User: An arginine lies among aromatic side chains on the strands of this site, which belongs to a DUF6314 domain-containing protein from Leuconostoc. I have that target and a 66-residue minibinder.

Target: MMNLKQFFSGQWDITRTITDSDKRLYATVRGTANFCHHTQNALILEEKGQVSLVDTGRNLDFTRQYIYVFDQQGMSIYFHDDITANNGLYQAYDWDDKSKQLQPRDKYLCSLDVYDAQFHLENAKTFWQNTDVVGPHKDYHVKTIFTRKNA

Starting binder: SPRYRPVLVPDPENPALRQALDIHWRGTIVSLAADGVDDDDPDAGAVFLIKPDEDGEPRLYRLVPV

Predicted structure:
């Protein structure tokens, strides 16, 4: 059985690409992710970094937080927004030991937009998250590669 | 009580902020990066929150100190 809390814990560098349905680059992200201890079965994730927007040539600084909660089936990710005090469920995932993937139990819905995300745990130092976002005016793919700091 | 009051920005004029709504994640705080912004920019130094409204539509809010 994979110890997911132990795997995610610590500091990671991230790179992220956002591409449209024609594989055109829409945005890139560089930053860091820090999974800190929260409770025995949970970590707080803080992501921070910079988004580079292709269409405008502008850069945005960003931060966001999530809570990762682990159980015997896999994990659940909750929003962690101190300003709005929102800790609602984003997605729950089942761990598949054969494929080394976290597969979503349900898609996330935001208005008419559908988010379908999965994780692949490549090895002790690398994992990636892929998200498809589809809606009336959206059709894009997000790939995020996490590389462990100070391996 | 919160140290910020979120003020809705219903139609952001800055193209980067409009584009950020397309790739938003709920609860993300964004600001224009300092190395690419003029001092004259009305959004310089401002901090924004992206979150859905009551109907689930993603919205941009300027965070105004209380």
């Amino acid at each position: 059985m994979m110890n997911l809390k132990q795997f995610f814990s610590g500091q990671w560098d991230i790179t992220r690409t956002i591409t449209d349905s024609d594989k055109r680059l829409y945005a890139t992200v560089r930053g860091t992710a820090n999974f800190c201890h929260h409770t025995q079965n949970a970590l707080i994730l803080e992501e921070k970094g910079q988004v580079s927007l292709v269409d405008t040539g502008r850069n945005l600084d960003f931060t966001r937080q999530y809570i990762y909660v682990f159980d015997q089936q896999g994990m659940s990710i909750y929003f962690h927004d101190d300003i709005t005090a929102n800790n609602g469920l984003y997605q729950a995932y089942d761990w598949d030991d054969k494929s080394k993937q976290l597969q979503p139990r349900d898609k996330y819905l935001c208005s008419l937009d559908v988010y379908d995300a999965q994780f692949h745990l490549e090895n002790a130092k690398t994992f990636w998250q892929n998200t498809d976002v589809v809606g009336p005016h959206k059709d894009y793919h997000v790939k995020t590669i996490f590389t462990r700091k100070n391996a | 009580s919160p140290r910020y009051r979120p003020v809705l920005v219903p139609d952001p004029e800055n193209p980067a902020l409009r584009q950020a709504l397309d790739i938003h994640w709920r609860g993300t705080i964004v600001s224009l990066a300092a190395d690419g912004v003029d001092d004259d920019d009305p959004d310089a130094g401002a901090v924004f929150l992206i979150k859905p409204d009551e109907d689930g539509e993603p919205r941009l809010y300027r965070l105004v100190p209380v």

How should I read the comparisons?

Reply: Every structure and outcome here is computed, and none rests on a binding measurement. Each step is compared with the working design, the highest-ranked binder up to that point.

User: What do Ala34→Tyr and Asp41→Lys do in the binder's loop?

Reply: The pair is predicted to bind worse and is dropped. Position 34 trades a marginal contact with target Asp61 for one with Arg58, and neither residue at 41 engages the target steadily. Binder Gly36 loses its backbone hydrogen bond to target Arg58, which may contribute.

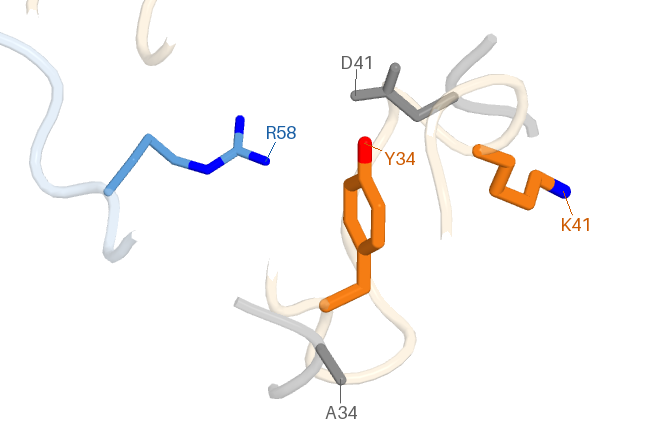
Ala34→Tyr and Asp41→Lys near target Arg58, with old side chains gray, new ones orange and target residues blue. These views use one predicted model apiece and draw its polar contacts as dashes; some don't hold up in repeat predictions, and the text doesn't count them.

User: And Pro58→Leu, on the binder's fourth strand?

Reply: The modelled interaction gets stronger, so leucine joins the working design. Proline only grazes target Lys138, whereas leucine rests against Cys110. That nonpolar contact plausibly outweighs a lost hydrogen bond between binder Arg26 and target Asn86.

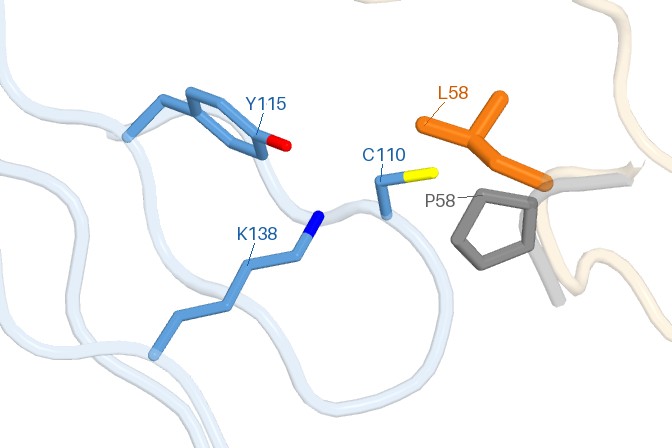
Pro58→Leu with target Cys110, Tyr115 and Lys138.

User: What about Ala16→Arg with Leu17→Lys in the helix?

Reply: Predicted binding is far weaker, and both are discarded. Originally Ala16 sits against target Arg58 and Leu17 brushes Leu60. The variant cannot be placed reliably, so repulsion between the new positive charges and that arginine is only a guess.

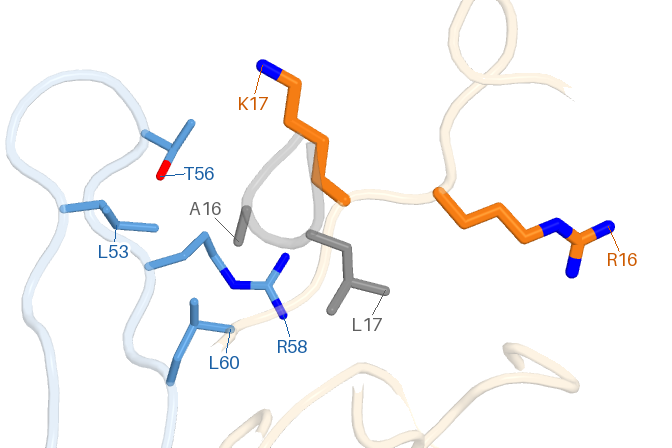
Ala16→Arg and Leu17→Lys, overlaid on the earlier pose, with target Leu53, Thr56, Arg58 and Leu60.

User: How do Trp25→Glu in a loop and Ser31→Leu on the second strand fare?

Reply: They rank far lower and are not kept. Glu25 gives up tryptophan's packing on target Tyr90 and Tyr115 for a salt bridge to Arg64 and a hydrogen bond to Thr131. Meanwhile, the backbone bonds from binder positions 31 and 33 to target Asp61 and Asn59 disappear. This broken strand pairing is a likely cause, though neither substitution is isolated.

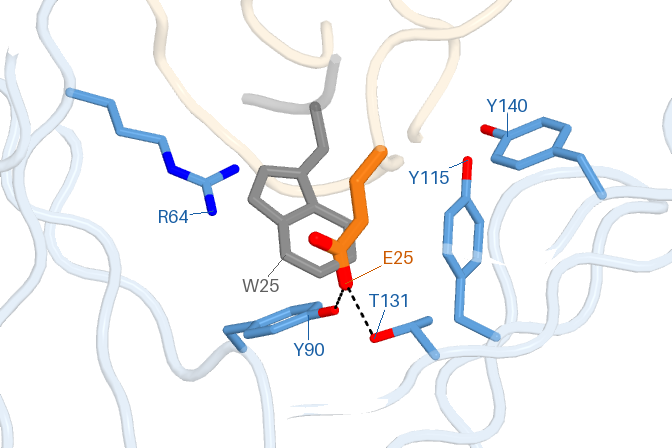
Trp25→Glu, with the old binder overlaid on the new pose, near target Arg64, Tyr90, Tyr115 and Thr131.

User: What does Gln19→Ala do in the helix?

Reply: The ranking hardly moves, and glutamine stays. Alanine retains contact with target Leu53 but loses Tyr26 and the hydrogen bond to Thr56, suggesting those contribute little.

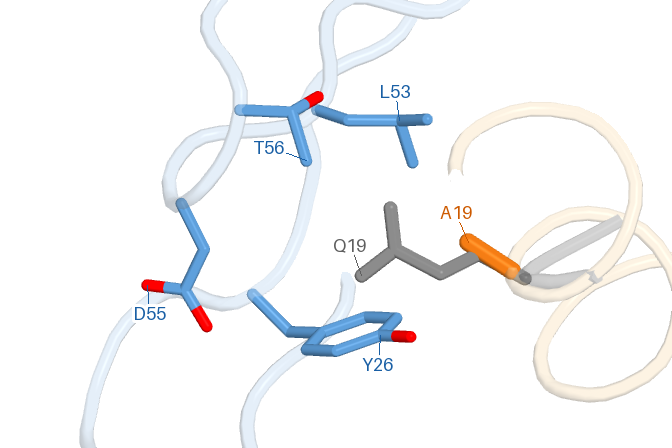
Gln19→Ala with target Tyr26, Leu53, Asp55 and Thr56.

User: And Ala33→Ser, just past the second strand?

Reply: Predicted binding is about the same, so alanine remains. Serine preserves the backbone pairing with target Asn59 and adds hydrogen bonds to Gln50, Asp61 and the nearby backbone. These may simply replace bonds to water.

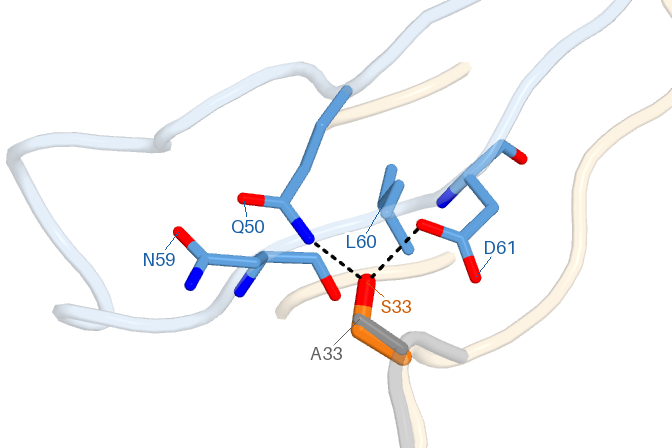
Ala33→Ser with target Gln50, Asn59, Leu60 and Asp61.

User: What happens with Ser31→Lys and, on the third strand, Lys51→Arg?

Reply: Together they are expected to hurt, and neither is adopted. Lys31 still pairs with the backbone of target Asp61, and Arg51 still lies against Thr84. Binder Gly36 loses its bond to target Arg58, but other contacts form, leaving no clear explanation.

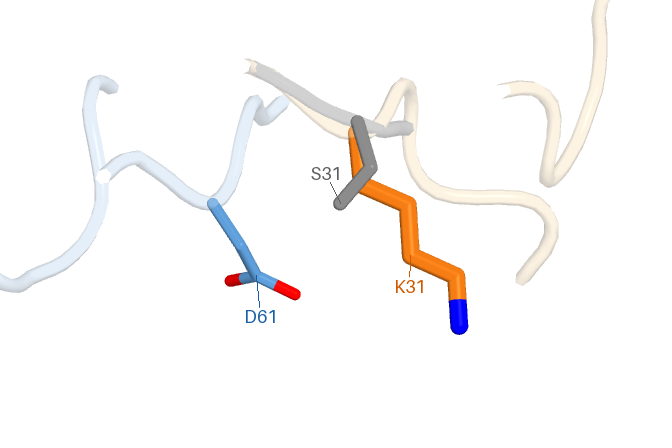
Ser31→Lys with target Asp61.

User: How about Leu21→Tyr in the helix?

Reply: The modelled interaction gets weaker, so leucine stays. Its backbone hydrogen-bonds to target Lys138, while tyrosine makes no lasting contact. Perhaps the bulky ring shifts this part of the helix.

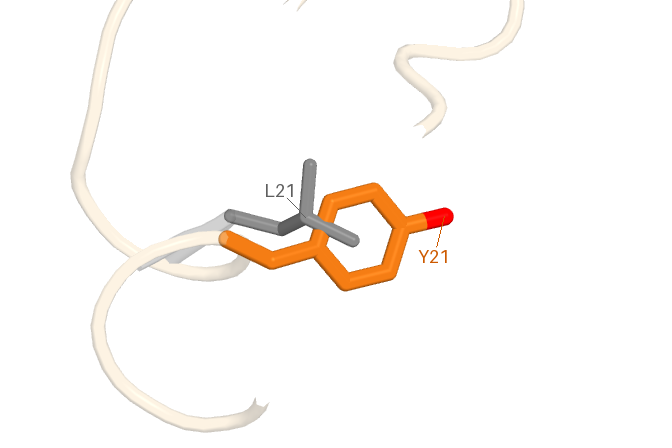
Leu21→Tyr, with no target residue near enough to draw.

User: What about His24→Glu with Trp25→Asp, in the loop after the helix?

Reply: This variant is predicted to bind better and becomes the working design. Histidine's packing on target Phe62 and tryptophan's on Tyr90 and Tyr115 are lost. Instead, Asp25 forms a salt bridge with Arg64 and a hydrogen bond to Tyr66, while Glu24 lightly touches Val51 and Arg64.

Negative charge beside that arginine plausibly helps, though the credit belongs to the pair. Glu25 also reaches Arg64 in the earlier variant that ranks far lower, so the bridge alone is evidently insufficient.

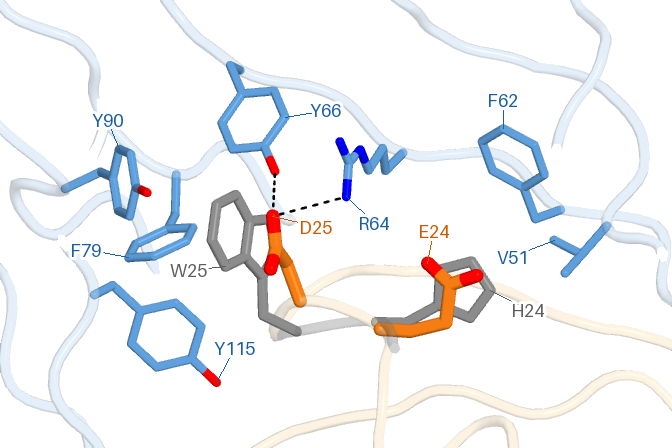
His24→Glu and Trp25→Asp with target Phe62, Arg64, Tyr66, Tyr90 and Tyr115.

User: What does Arg26→Gln do in that same loop?

Reply: It ranks about level and is set aside. Glutamine keeps the packing on target Phe79 and the hydrogen bond to Tyr108 but loses the bond to Asn86. Binder Glu24 gains a salt bridge to target Arg64, perhaps compensating.

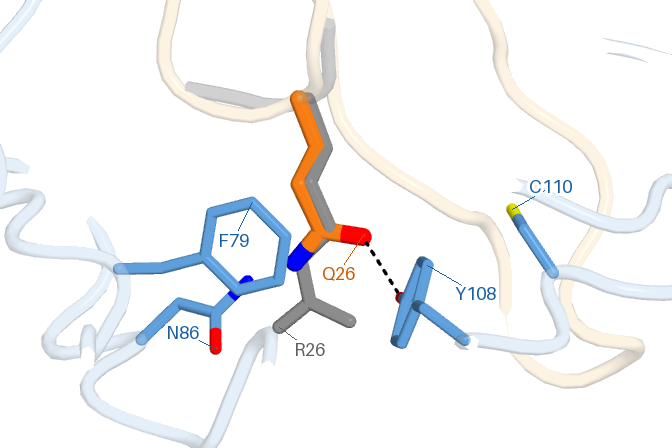
Arg26→Gln with target Phe79, Asn86, Tyr108 and Cys110.

User: And Leu49→Phe with Leu58→Asn, on the third and fourth strands?

Reply: There is little predicted change, and both leucines remain. Phenylalanine settles against target Asp81, Ile83 and Thr84, which Leu49 scarcely reaches, while asparagine loosens the contact with Cys110. A gain and a loss may cancel.

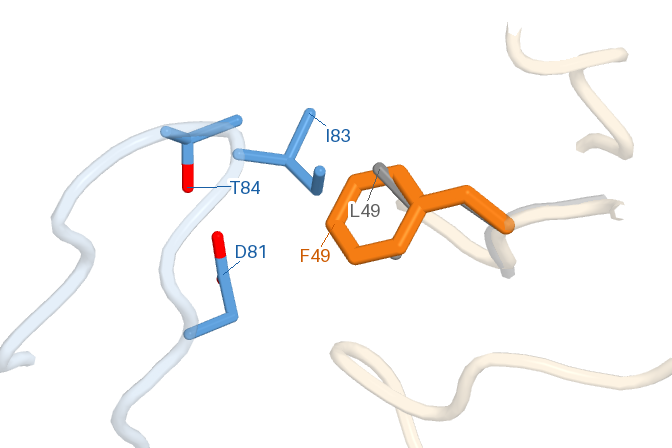
Leu49→Phe with target Asp81, Ile83 and Thr84.

User: How does Ile29→Val fare on the second strand?

Reply: The modelled interaction is essentially unchanged, so isoleucine stays. Both residues pair with target Thr63 through the backbone, and both have branched side chains that suit a strand.

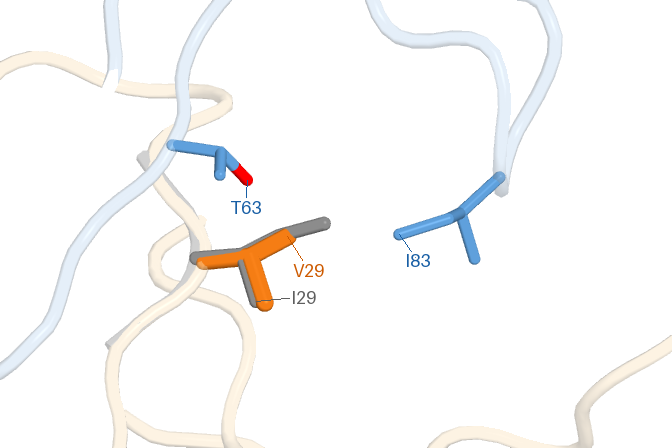
Ile29→Val with target Thr63 and Ile83.

User: What about Asp22→Glu in the helix with Glu24→Phe?

Reply: The pair ranks much like the working design and is not taken up. Glu22 keeps the backbone bond to target Tyr140 and also reaches Tyr26. Phe24 replaces glutamate's light contacts with packing on target Val51 and Phe62, so this position appears to tolerate either an acid or a ring.

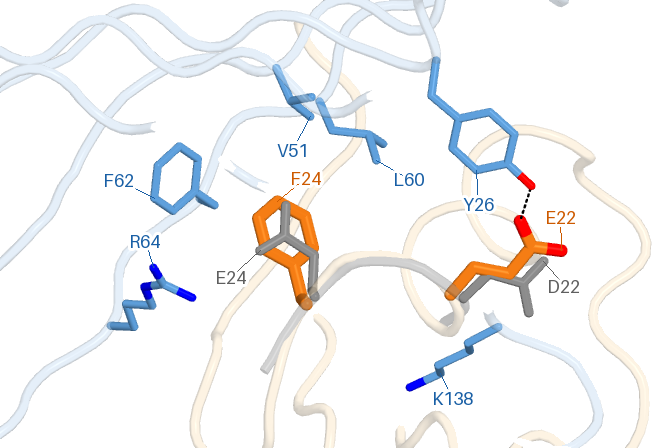
Asp22→Glu and Glu24→Phe with target Tyr26, Val51, Phe62 and Arg64.

User: What follows from Arg26→Lys with Ala33→Ile?

Reply: This binder is predicted to bind far worse and is discarded. Position 26 leaves target Phe79, Asn86 and Tyr108 for Tyr90. Ile33 lies against Asp61 and loses the backbone pairing with Asn59. Since serine is tolerated at 33, bulk may be the trouble, but the lysine could also be responsible.

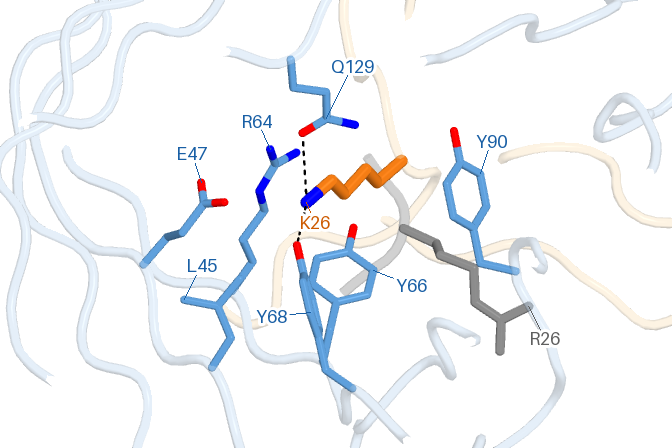
Arg26→Lys, with the old binder overlaid on the new pose, near target Arg64, Tyr66 and Tyr90.

User: And Ala20→Pro with Ile23→Pro, both in the helix?

Reply: The modelled interaction gets much weaker, and neither is kept. Position 20 moves from the edge of target Leu60 to Tyr140, and position 23 from Ile18 to Tyr108, Cys110 and Tyr115. Binder Asp25 also loses its bond to target Tyr66. Proline lacks the amide hydrogen that helical bonding needs, so distortion probably displaces this segment.

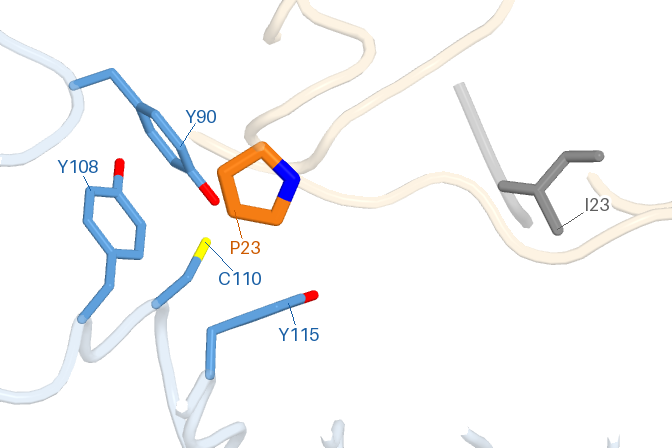
Ile23→Pro, with the old binder overlaid on the new pose, near target Tyr90, Tyr108, Cys110 and Tyr115.

User: How do Gln19→Arg and, on the second strand, Thr28→Val compare?

Reply: Predicted binding holds about steady, and the working design stands. Arg19 keeps target Leu53, adds packing on Tyr26 and forms a salt bridge with Asp55. Val28 keeps Arg64 but loses Phe62, and binder Asp22 loses its backbone bond to target Tyr140. These effects may offset one another.

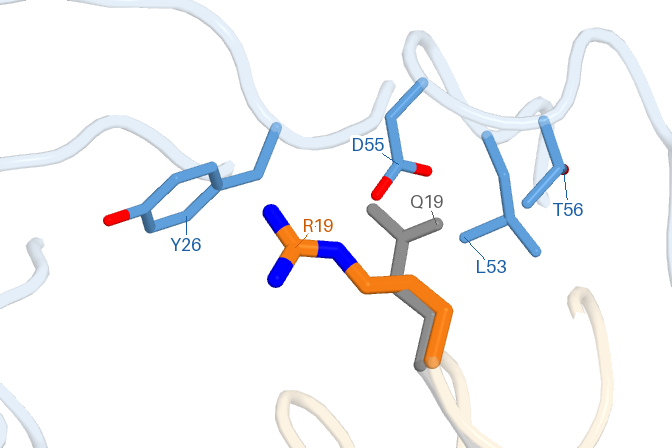
Gln19→Arg with target Tyr26, Leu53, Asp55 and Thr56.

User: What about Arg26→Gln together with Ala46→Lys in a loop?

Reply: The combination is expected to help, and both are carried forward. Gln26 again holds target Phe79 and Tyr108 without Asn86, and position 46 has no persistent target contact before or after. Elsewhere, binder Glu24 and Asp41 gain salt bridges to target Arg64 and Arg58, respectively, and Ile23 gains packing on Tyr140.

Glutamine alone makes little difference, so Lys46 seems to matter, by itself or in combination. Its contacts do not show how.

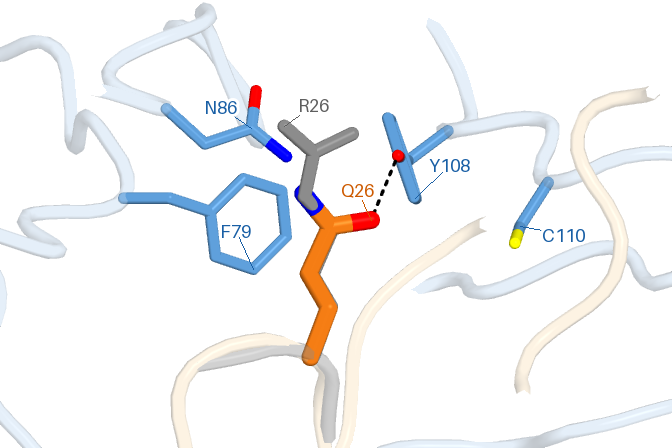
Arg26→Gln with target Phe79, Asn86, Tyr108 and Cys110.

User: Which design ranks highest overall?

Reply: The one carrying His24→Glu, Trp25→Asp, Arg26→Gln, Ala46→Lys and Pro58→Leu. It is predicted to bind far better than the start, with a confidently modelled interface.

Final binder: SPRYRPVLVPDPENPALRQALDIEDQGTIVSLAADGVDDDDPDAGKVFLIKPDEDGELRLYRLVPV

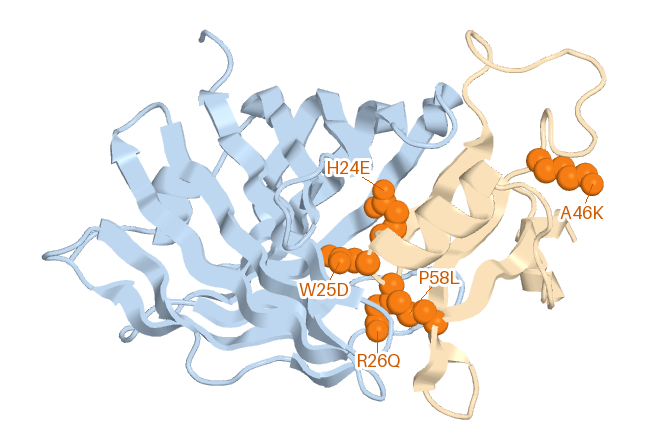
The final complex, with the target pale blue, the binder pale orange and the substituted side chains as orange spheres.

User: So what does this target want from a binder?

Reply: The predictions favor strand pairing, with binder positions 29, 31 and 33 bonded to the backbones of target Thr63, Asp61 and Asn59. Isoleucine or valine suits 29, and small residues appear safest at 31 and 33.

They also favor acids at binder 24 and 25 facing target Arg64, though 24 seems to accept phenylalanine. Glutamine or arginine at 26 fits target Phe79 and Tyr108. Nonpolar contacts complete the modelled interface: binder Leu58 on target Cys110, Ile23 on Ile18 and Tyr140, and Leu63 on Ile83. Position 19 is permissive, and Lys46 is favored alongside Gln26 for unclear reasons.

The predictions argue against helix prolines, tyrosine at 21, positive charges at both 16 and 17, and bulky residues at 31 or 33, although most of these warnings come from paired substitutions.